An antibody Fv against a streptococcal YCII-related protein

The starting design is an antibody Fv modelled against a YCII-related domain-containing protein from Streptococcus, with its heavy chain (HC) making most of the contact and its light chain (LC) adding a little.

Target: MNDNAKKMAEKPIETNAFLISTQLKNVEISPEILEKEYEVSNRWHEEGLIENLFARVENDALGGGILVMRVKTLEEAEARMSELPLAPYFEKIDYEAIDKIY

Starting design: VH: QVQLVQSGAEVRKPGASVTVSCKTSGYTFTSNLIVWVRQAPGQGLEWMGVIYIFGDEIYFAQKFKGRVTLTRDTSTSTVFMELSSLRSDDTAIYYCARREPTKGRYSSGSFLAFWGQGTLVTVSS VL: DIVMTQSPLSLPVTPGEAASISCRSSQSVQSFLGYKFLDWYLQKPGQSPQLLIYLASNRATGVPHRFSGSGSGTEFTLKISRVEAEDVGVYYCMQSLKGYTFGQGTKVEIK

Predicted starting complex, target first:
């Protein structure tokens, strides 16, 4: 049994994070709002709330984001996402409960 | 077809205000941004301000902050630029402009592909 | 506001010769995603400005291949490989990272 399999056997899979995918509305978004957005996401990363942030690329432009958020409930994930400067600009937000294996 | 049609020439005295309108067509109004640029006689292009319609966000060049007001009327797809406390050096052609409105594009840069015809504002005593 | 500085301000050219216009910004006009928010516009006599180059190096629709743009950070160049009579006018660089500030313009004319 390899080291990863031993870690899985010691602990059951449970909801420990959310994979969050966003799509932006097809509207003009100011650089000022985008700057504020990345200030918040950078702070979240420094605090350990999120592991990463990926920009969706759509027609060589920003199409949305993909991130992993370390919260245990959908309600917490939704509350945090509503704080974002881009919140009014999301056409769609998808949430998937996940657990990190390695 | 995207079009930007501006209101006609204006003459004003120093200290007055002027409003230039910019009627847009050929794309969804609320997804737009509109940039205002002026050009004094024999001079270069000078940015004045921008309005992002959806978010109702308005930003001004530092020189014009406090004297320029940008508003919109969604029912007529029109943006308005008001310049107050006019001076003789405000005599210029005023342009509205916007970027190309293609579906699936978000502003990662604002290249001004479409320009209005310009509006001459003359300020004289 | 980001200040844009063009050189030269006047550029007399002979038809068929190459021309080069430089543009320098007071701070980088590259976004954190690497996009170069630098455009080039041509204003022909008596006309509204028209887009030539966007994002430093992309030709707008209908712009002849004799026009090319290059550069990064704070320094950008527009080149015309063989100037034609129809190319006369005032060329402006513009940054769109913070606001929409223009260079002073470069007047290209046939000598």
């Amino acid at each position: 049994m390899n080291d990863n399999a031993k870690k899985m056997a010691e602990k059951p899979i449970e909801t420990n994070a959310f994979l969050i995918s966003t799509q932006l509305k097809n509207v003009e978004i100011s650089p000022e709002i985008l700057e504020k957005e990345y200030e918040v996401s950078n702070r979240w990363h420094e605090e350990g709330l999120i592991e990463n942030l990926f920009a969706r690329v759509e027609n060589d432009a920003l199409g949305g984001g993909i991130l992993v958020m370390r919260v245990k409930t959908l309600e917490e994930a939704e509350a945090r996402m509503s704080e974002l400067p881009l919140a009014p600009y999301f056409e769609k937000i998808d949430y998937e409960a996940i657990d990190k294996i390695y | 077809q995207v079009q930007l049609v501006q209101s006609g020439a204006e003459v004003r005295k120093p200290g007055a205000s002027v409003t230039v309108s910019c009627k847009t067509s050929g794309y969804t109004f609320t997804s737009n941004l509109i940039v205002w640029v002026r050009q004094a006689p024999g001079q270069g292009l000078e940015w004045m301000g921008v309005i992002y319609i959806f978010g109702d966000e308005i930003y001004f060049a530092q020189k014009f902050k406090g004297r320029v007001t940008l508003t919109r009327d969604t029912s007529t797809s029109t943006v308005f630029m008001e310049l107050s406390s006019l001076r003789s050096d405000d005599t210029a052609i005023y342009y509205c402009a916007r970027r190309e409105p293609t579906k699936g594009r978000y502003s990662s840069g604002s290249f001004l592909a479409f320009w209005g015809q310009g509006t001459l504002v003359t300020v004289s005593s | 506001d980001i200040v844009m500085t063009q050189s030269p301000l006047s550029l007399p050219v002979t038809p068929g010769e190459a021309a080069s216009i430089s543009c320098r910004s007071s701070q980088s006009v590259q976004s954190f995603l690497g996009y170069k928010f630098l455009d080039w516009y041509l204003q022909k006599p008596g006309q509204s400005p028209q887009l030539l180059i966007y994002l430093a190096s992309n030709r707008a629709t209908g712009v002849p291949h004799r026009f090319s743009g290059s550069g990064s950070g704070t320094e950008f160049t527009l080149k015309i490989s063989r100037v034609e009579a129809e190319d006369v006018g005032v060329y402006y660089c513009m940054q769109s990272l913070k606001g929409y500030t223009f260079g002073q313009g470069t007047k290209v004319e046939i000598k």

Numbering is sequential along each chain, and binder residues are marked HC or LC. The Fv sits on the target loop from K25 to S30. HC S31, L33, Y52 and R99 surround target E28, with the arginine forming a salt bridge. HC F54 rests against target K25, V27 and Y89, HC E57 and Y59 hydrogen-bond to target S30, and HC Y106 reaches target L24 and L62.

All structures and outcomes here are computed rather than measured, so real binding may differ. Each variant is built on and compared with the reference, the best design so far.

How does binding shift, if at all, with HC S to Q at position 31 and L to A at position 33? Predicted binding shifts sharply upward, and this variant becomes the reference. In CDR-H1, Q31 keeps the backbone hydrogen bond with target E28 but leans on target N26 instead of V27. Where HC L33 pressed against E28, alanine hydrogen-bonds to it through the backbone. The pose moves, adding contacts from HC F54, P101 and R105 and losing that of LC F32. A smaller residue at 33 may let the target loop settle closer, though neither mutation is tested alone.

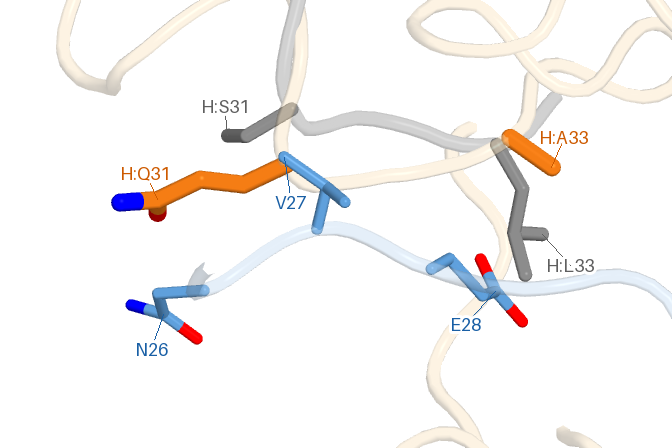
HC S to Q at position 31 and L to A at position 33 beside target N26, V27 and E28, with old side chains gray, new ones orange and target residues blue. Here and below, any dashes link polar atoms that lie close in one sampled model; the text counts only contacts that most of the models share.

How do HC Y to F at position 52, Y to R at 59, R to I at 99 and G to L at 104 alter recognition? Predicted recognition worsens greatly. HC F52 keeps the tyrosine's contacts, but R59 loses the hydrogen bond to target S30, I99 only grazes target E28, and L104 finds no lasting partner. The pose shifts, and HC A33 and P101 also let go of E28. Leaving that carboxylate without its positive partner is a plausible cause.

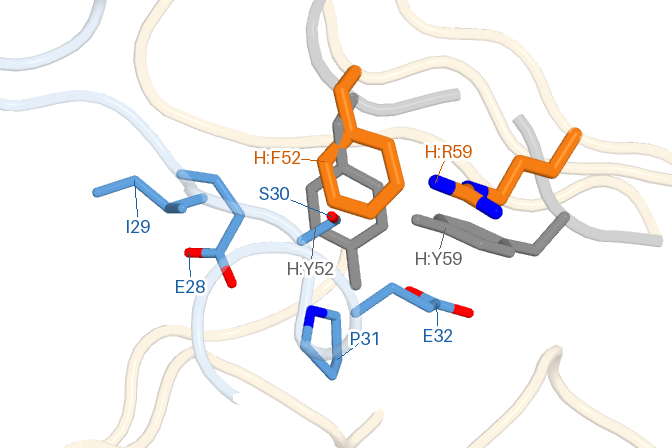
HC Y to F at position 52 and Y to R at 59, beside target E28 through E32.

Is binding worse or better with HC A to V at position 33 and Y to R at 106? Much worse, in the prediction. In the reference, HC A33 bonds to target E28 and HC Y106 lies against target L34 and L62. The variant cannot be placed reliably, so its contacts are unknown, though branched valine may crowd E28.

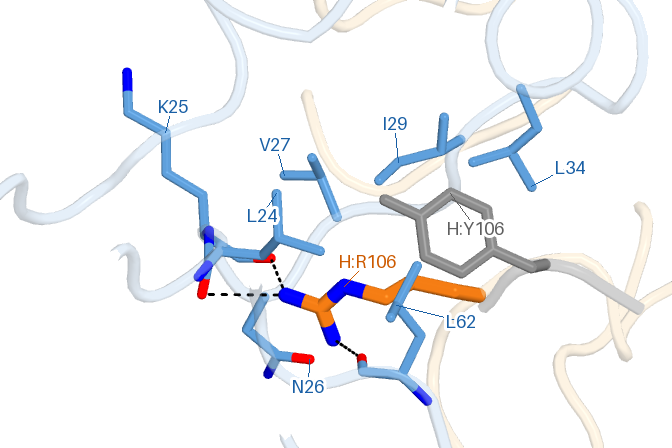
HC Y to R at position 106, with target residues including L24, L34 and L62.

Is there any benefit from HC Q to S at position 31 and R to Y at 105? None; the pair is a predicted liability. Serine keeps the backbone bond with target E28 but gives up N26. HC R105 bonded to the backbone of target K25 and L62 and touched N26 and V27, whereas tyrosine holds no stable contact. HC Y59 also loses its bond to target S30. The cost cannot be assigned to either mutation.

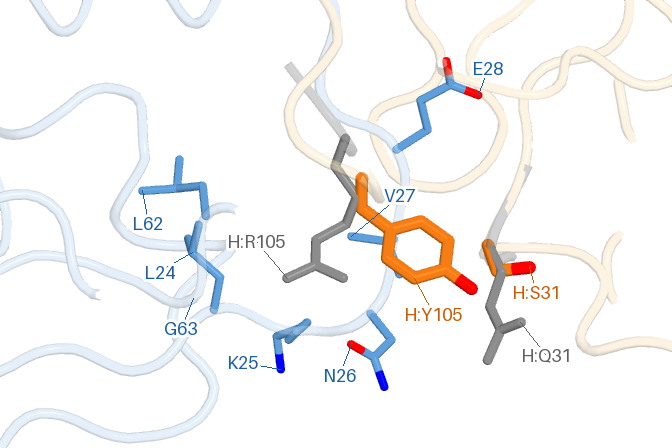
HC R to Y at position 105 and Q to S at 31, with target L24 through E28 and L62.

Does binding survive HC N to A at position 32, F to W at 54, E to F at 57 and S to R at 108 intact? No, it is expected to weaken severely, and no dependable pose emerges. HC N32 only brushed the target, but HC F54 fitted among target K25, V27, P88 and Y89, HC E57 bonded to S30, and HC S108 met P31. The larger replacements may not fit, and phenylalanine cannot supply glutamate's hydrogen bond.

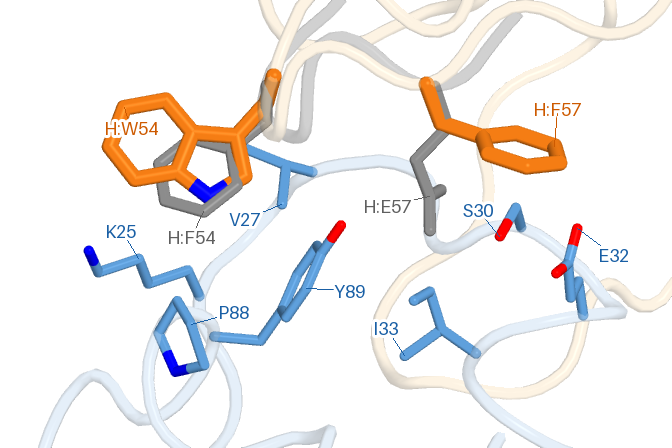
HC F to W at position 54 and E to F at 57, with target V27, S30, I33, P88 and Y89.

How does binding shift with HC Q to S at position 31 and LC L to F at position 97? It shifts downward in the prediction. LC position 97 has no settled contact with either side chain. HC S31 again gives up target N26, while HC R105 trades target V27 for L24 and HC Y106 leaves target L62. This suggests that glutamine's reach matters, although an indirect LC effect remains possible.

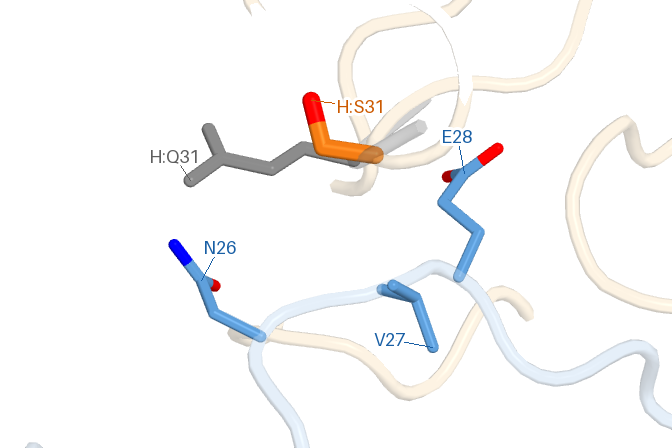
HC Q to S at position 31, beside target N26, V27 and E28.

How do HC F to Y at position 54 and Y to R at 106 alter recognition? Modelled recognition worsens. HC Y54 stays against target K25, V27 and Y89 and now hydrogen-bonds to the P88 backbone. HC R106 exchanges tyrosine's packing against target L34 and L62 for contact with L24 and bonds to the K25 and L62 backbone. The new hydrogen bonds may not repay the cost of taking polar groups out of water.

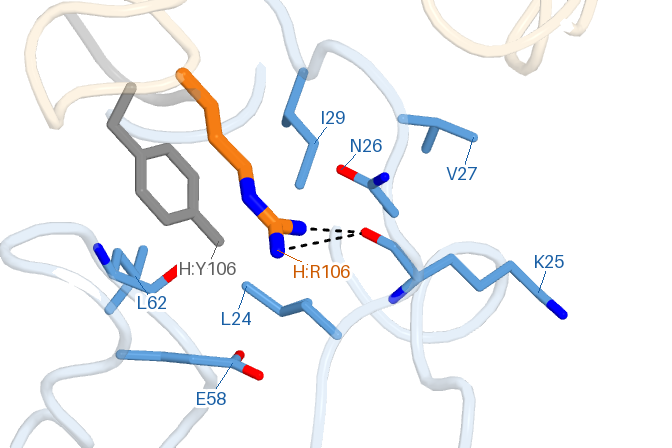
HC Y to R at position 106, with target residues including L24, K25 and L62.

Is binding worse or better with HC T to W at position 30, E to V at 57, P to R at 101 and S to K at 108? It is predicted to be far worse, with no trustworthy placement. HC T30 was marginal, but valine cannot reproduce the bond from HC E57 to target S30. Long cations replace the compact HC P101 and S108 beside target E28 and P31, so crowding may also contribute.

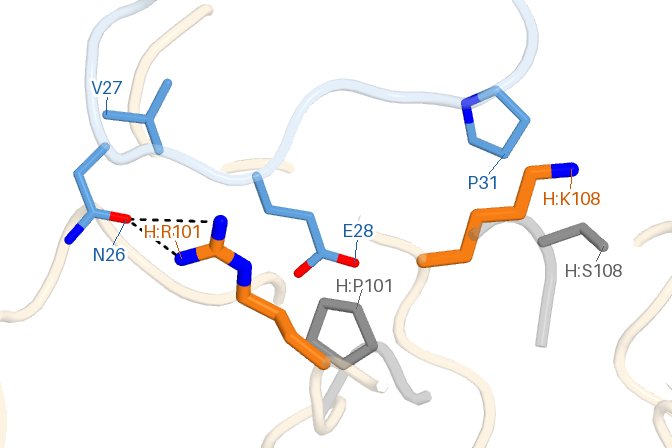
HC P to R at position 101 and S to K at 108, with target N26, V27, E28 and P31.

Is there any benefit from HC Q to S at position 31, A to Y at 33 and R to S at 99, plus LC Y to R at 100? None; they are a large predicted liability, and the pose is unresolved. LC Y100 had no persistent contact, but all three HC residues held target E28. Serine cannot form the salt bridge, and tyrosine probably obstructs the approach that alanine allowed.

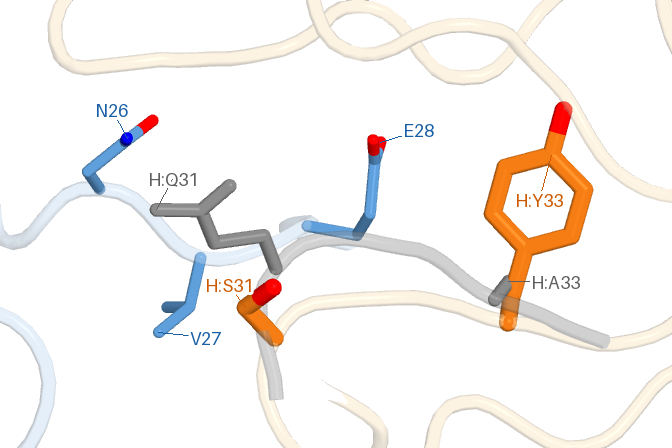
HC Q to S at position 31 and A to Y at 33, with target N26, V27 and E28.

Does binding survive HC F to G at position 54, E to P at 57, Y to D at 106 and S to F at 107 intact? No, computed binding falls steeply, leaving no credible pose. Glycine removes the ring beside target V27 and Y89, and proline removes the carboxylate that bonded to S30. Aspartate brings charge to target L34 and L62, while phenylalanine adds bulk near P31. Any of these could contribute.

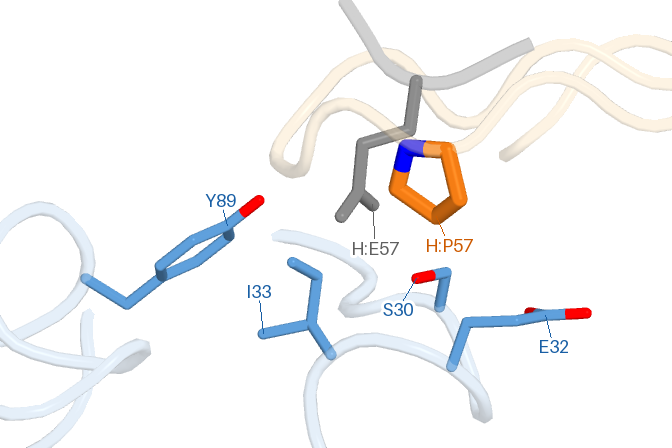
HC E to P at position 57, laid onto the reference pose beside target S30, E32, I33 and Y89.

How does binding shift with HC T to E at position 30, E to D at 57 and Y to Q at 106, plus LC L to S at 33? Predicted binding shifts upward, and all four mutations enter the reference. HC E57 bonded to target S30 and touched I33; the shorter D57 rests against S30 and bonds to target Y89. HC Q106 still meets target L34 and L62, so that contact needs no ring. HC E30 and LC S33 contribute little or no contact. Elsewhere, HC K103 gains a salt bridge with target D60, and HC Y59 and R105 gain bonds to target E32 and the L24 backbone, respectively. This wider polar network may explain the gain.

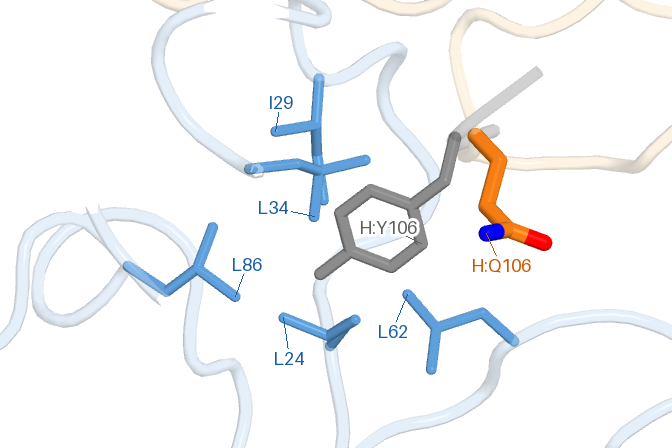
HC Y to Q at position 106, among target L24, I29, L34, L62 and L86.

How do HC A to Y at position 33 and D to E at 57 alter recognition? It is expected to worsen greatly, and the variant has no reliable placement. HC A33 bonded to target E28, and HC D57 to target Y89. Since earlier references accommodate glutamate at 57, the bulky tyrosine is the likelier cause.

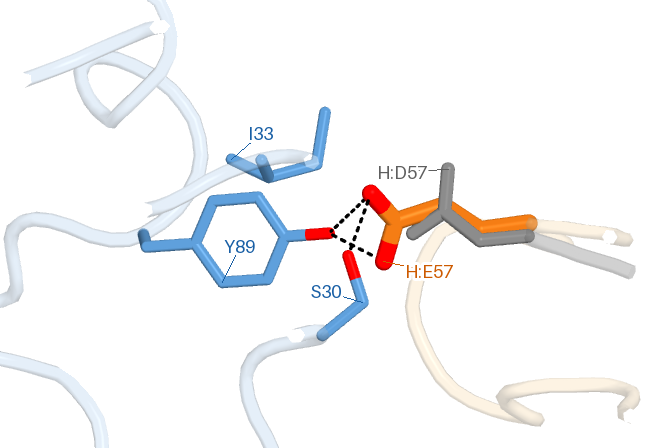
HC D to E at position 57, with target S30, I33 and Y89.

Is binding worse or better with HC Y to T at position 59 and R to H at 105? Neither; predicted binding is about the same, and the reference stays. Both new residues disengage, although HC Y59 bonded to target S30 and E32, and HC R105 bonded to the target backbone and paired with E58. HC K103 and G104 rearrange around target D60, which may compensate, but the contacts do not really explain so little change.

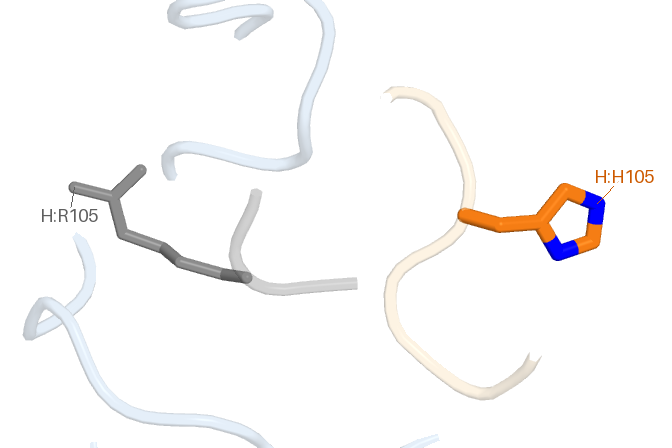
HC R to H at position 105, with the old binder laid onto the new pose and no target residue near enough to draw.

Is there any benefit from HC A to T at position 33 and R to S at 99? None; the predicted penalty is large, and the pose becomes uncertain. Both original residues held target E28. Threonine adds a branch where space seems tight, and serine removes the countercharge, so either could be responsible.

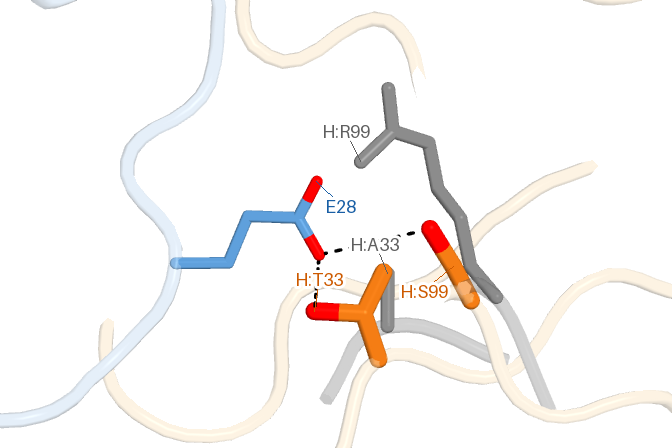
HC A to T at position 33 and R to S at 99, with target E28.

Does binding survive HC E to Y at position 30 and R to K at 105 intact? No, modelled binding weakens greatly. HC Y30 makes fuller contact with target V27. HC K105 keeps arginine's packing and its backbone bond with target I29, but loses the E58 salt bridge and the bonds to the L24, K25 and L62 backbone. Lysine lacks arginine's broad array of donors. Yet the histidine variant loses more without evident cost, so these losses alone do not explain the result, and the tyrosine may share responsibility.

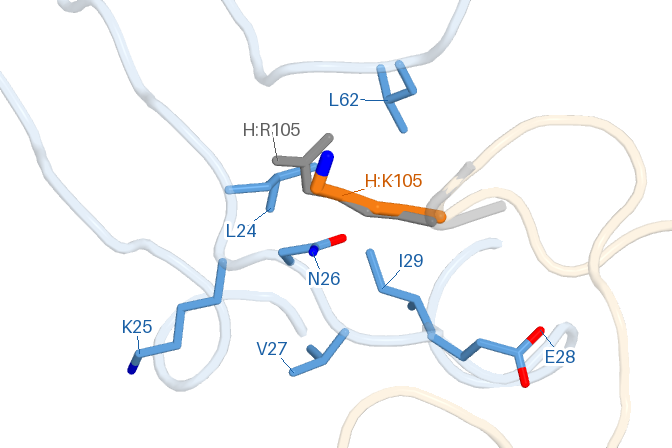
HC R to K at position 105, with target L24 through I29 and L62.

The best design carries HC T to E at position 30, S to Q at 31, L to A at 33, E to D at 57 and Y to Q at 106, plus LC L to S at 33. It is predicted to bind far better than the start, with moderate confidence in its interface.

Final design: VH: QVQLVQSGAEVRKPGASVTVSCKTSGYTFEQNAIVWVRQAPGQGLEWMGVIYIFGDDIYFAQKFKGRVTLTRDTSTSTVFMELSSLRSDDTAIYYCARREPTKGRQSSGSFLAFWGQGTLVTVSS VL: DIVMTQSPLSLPVTPGEAASISCRSSQSVQSFSGYKFLDWYLQKPGQSPQLLIYLASNRATGVPHRFSGSGSGTEFTLKISRVEAEDVGVYYCMQSLKGYTFGQGTKVEIK

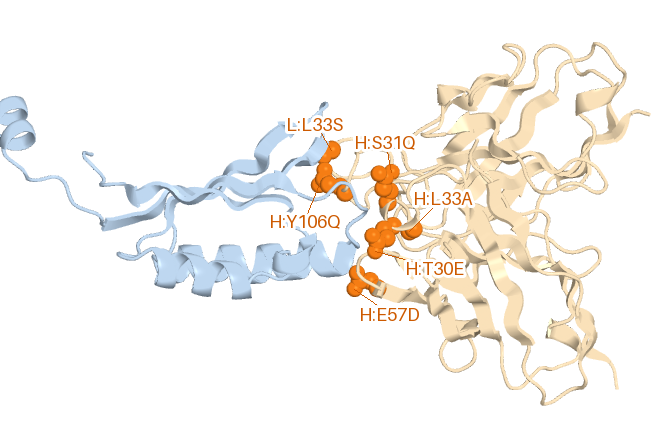
The final complex, with the target pale blue, the binder pale orange and side chains that differ from the start as orange spheres.

The predictions favor a binder built around target E28, with a small alanine at HC 33, arginine at HC 99 for the salt bridge, proline at HC 101 alongside, and glutamine at HC 31 reaching target N26. Around this core, they favor an aromatic ring at HC 52, phenylalanine at HC 54 against target V27, P88 and Y89, an acid at HC 57 near target S30, and an uncharged residue at HC 106 against target L34 and L62. HC K103 and R105 pair with target D60 and E58, although HC R105 and Y59 can be replaced together by histidine and threonine at little predicted cost.

The predictions disfavor branching or bulk at HC 33, loss of charge at HC 57 or 99, charge at HC 106, and long cations at HC 108. Because every variant combines mutations, each of these preferences remains an inference.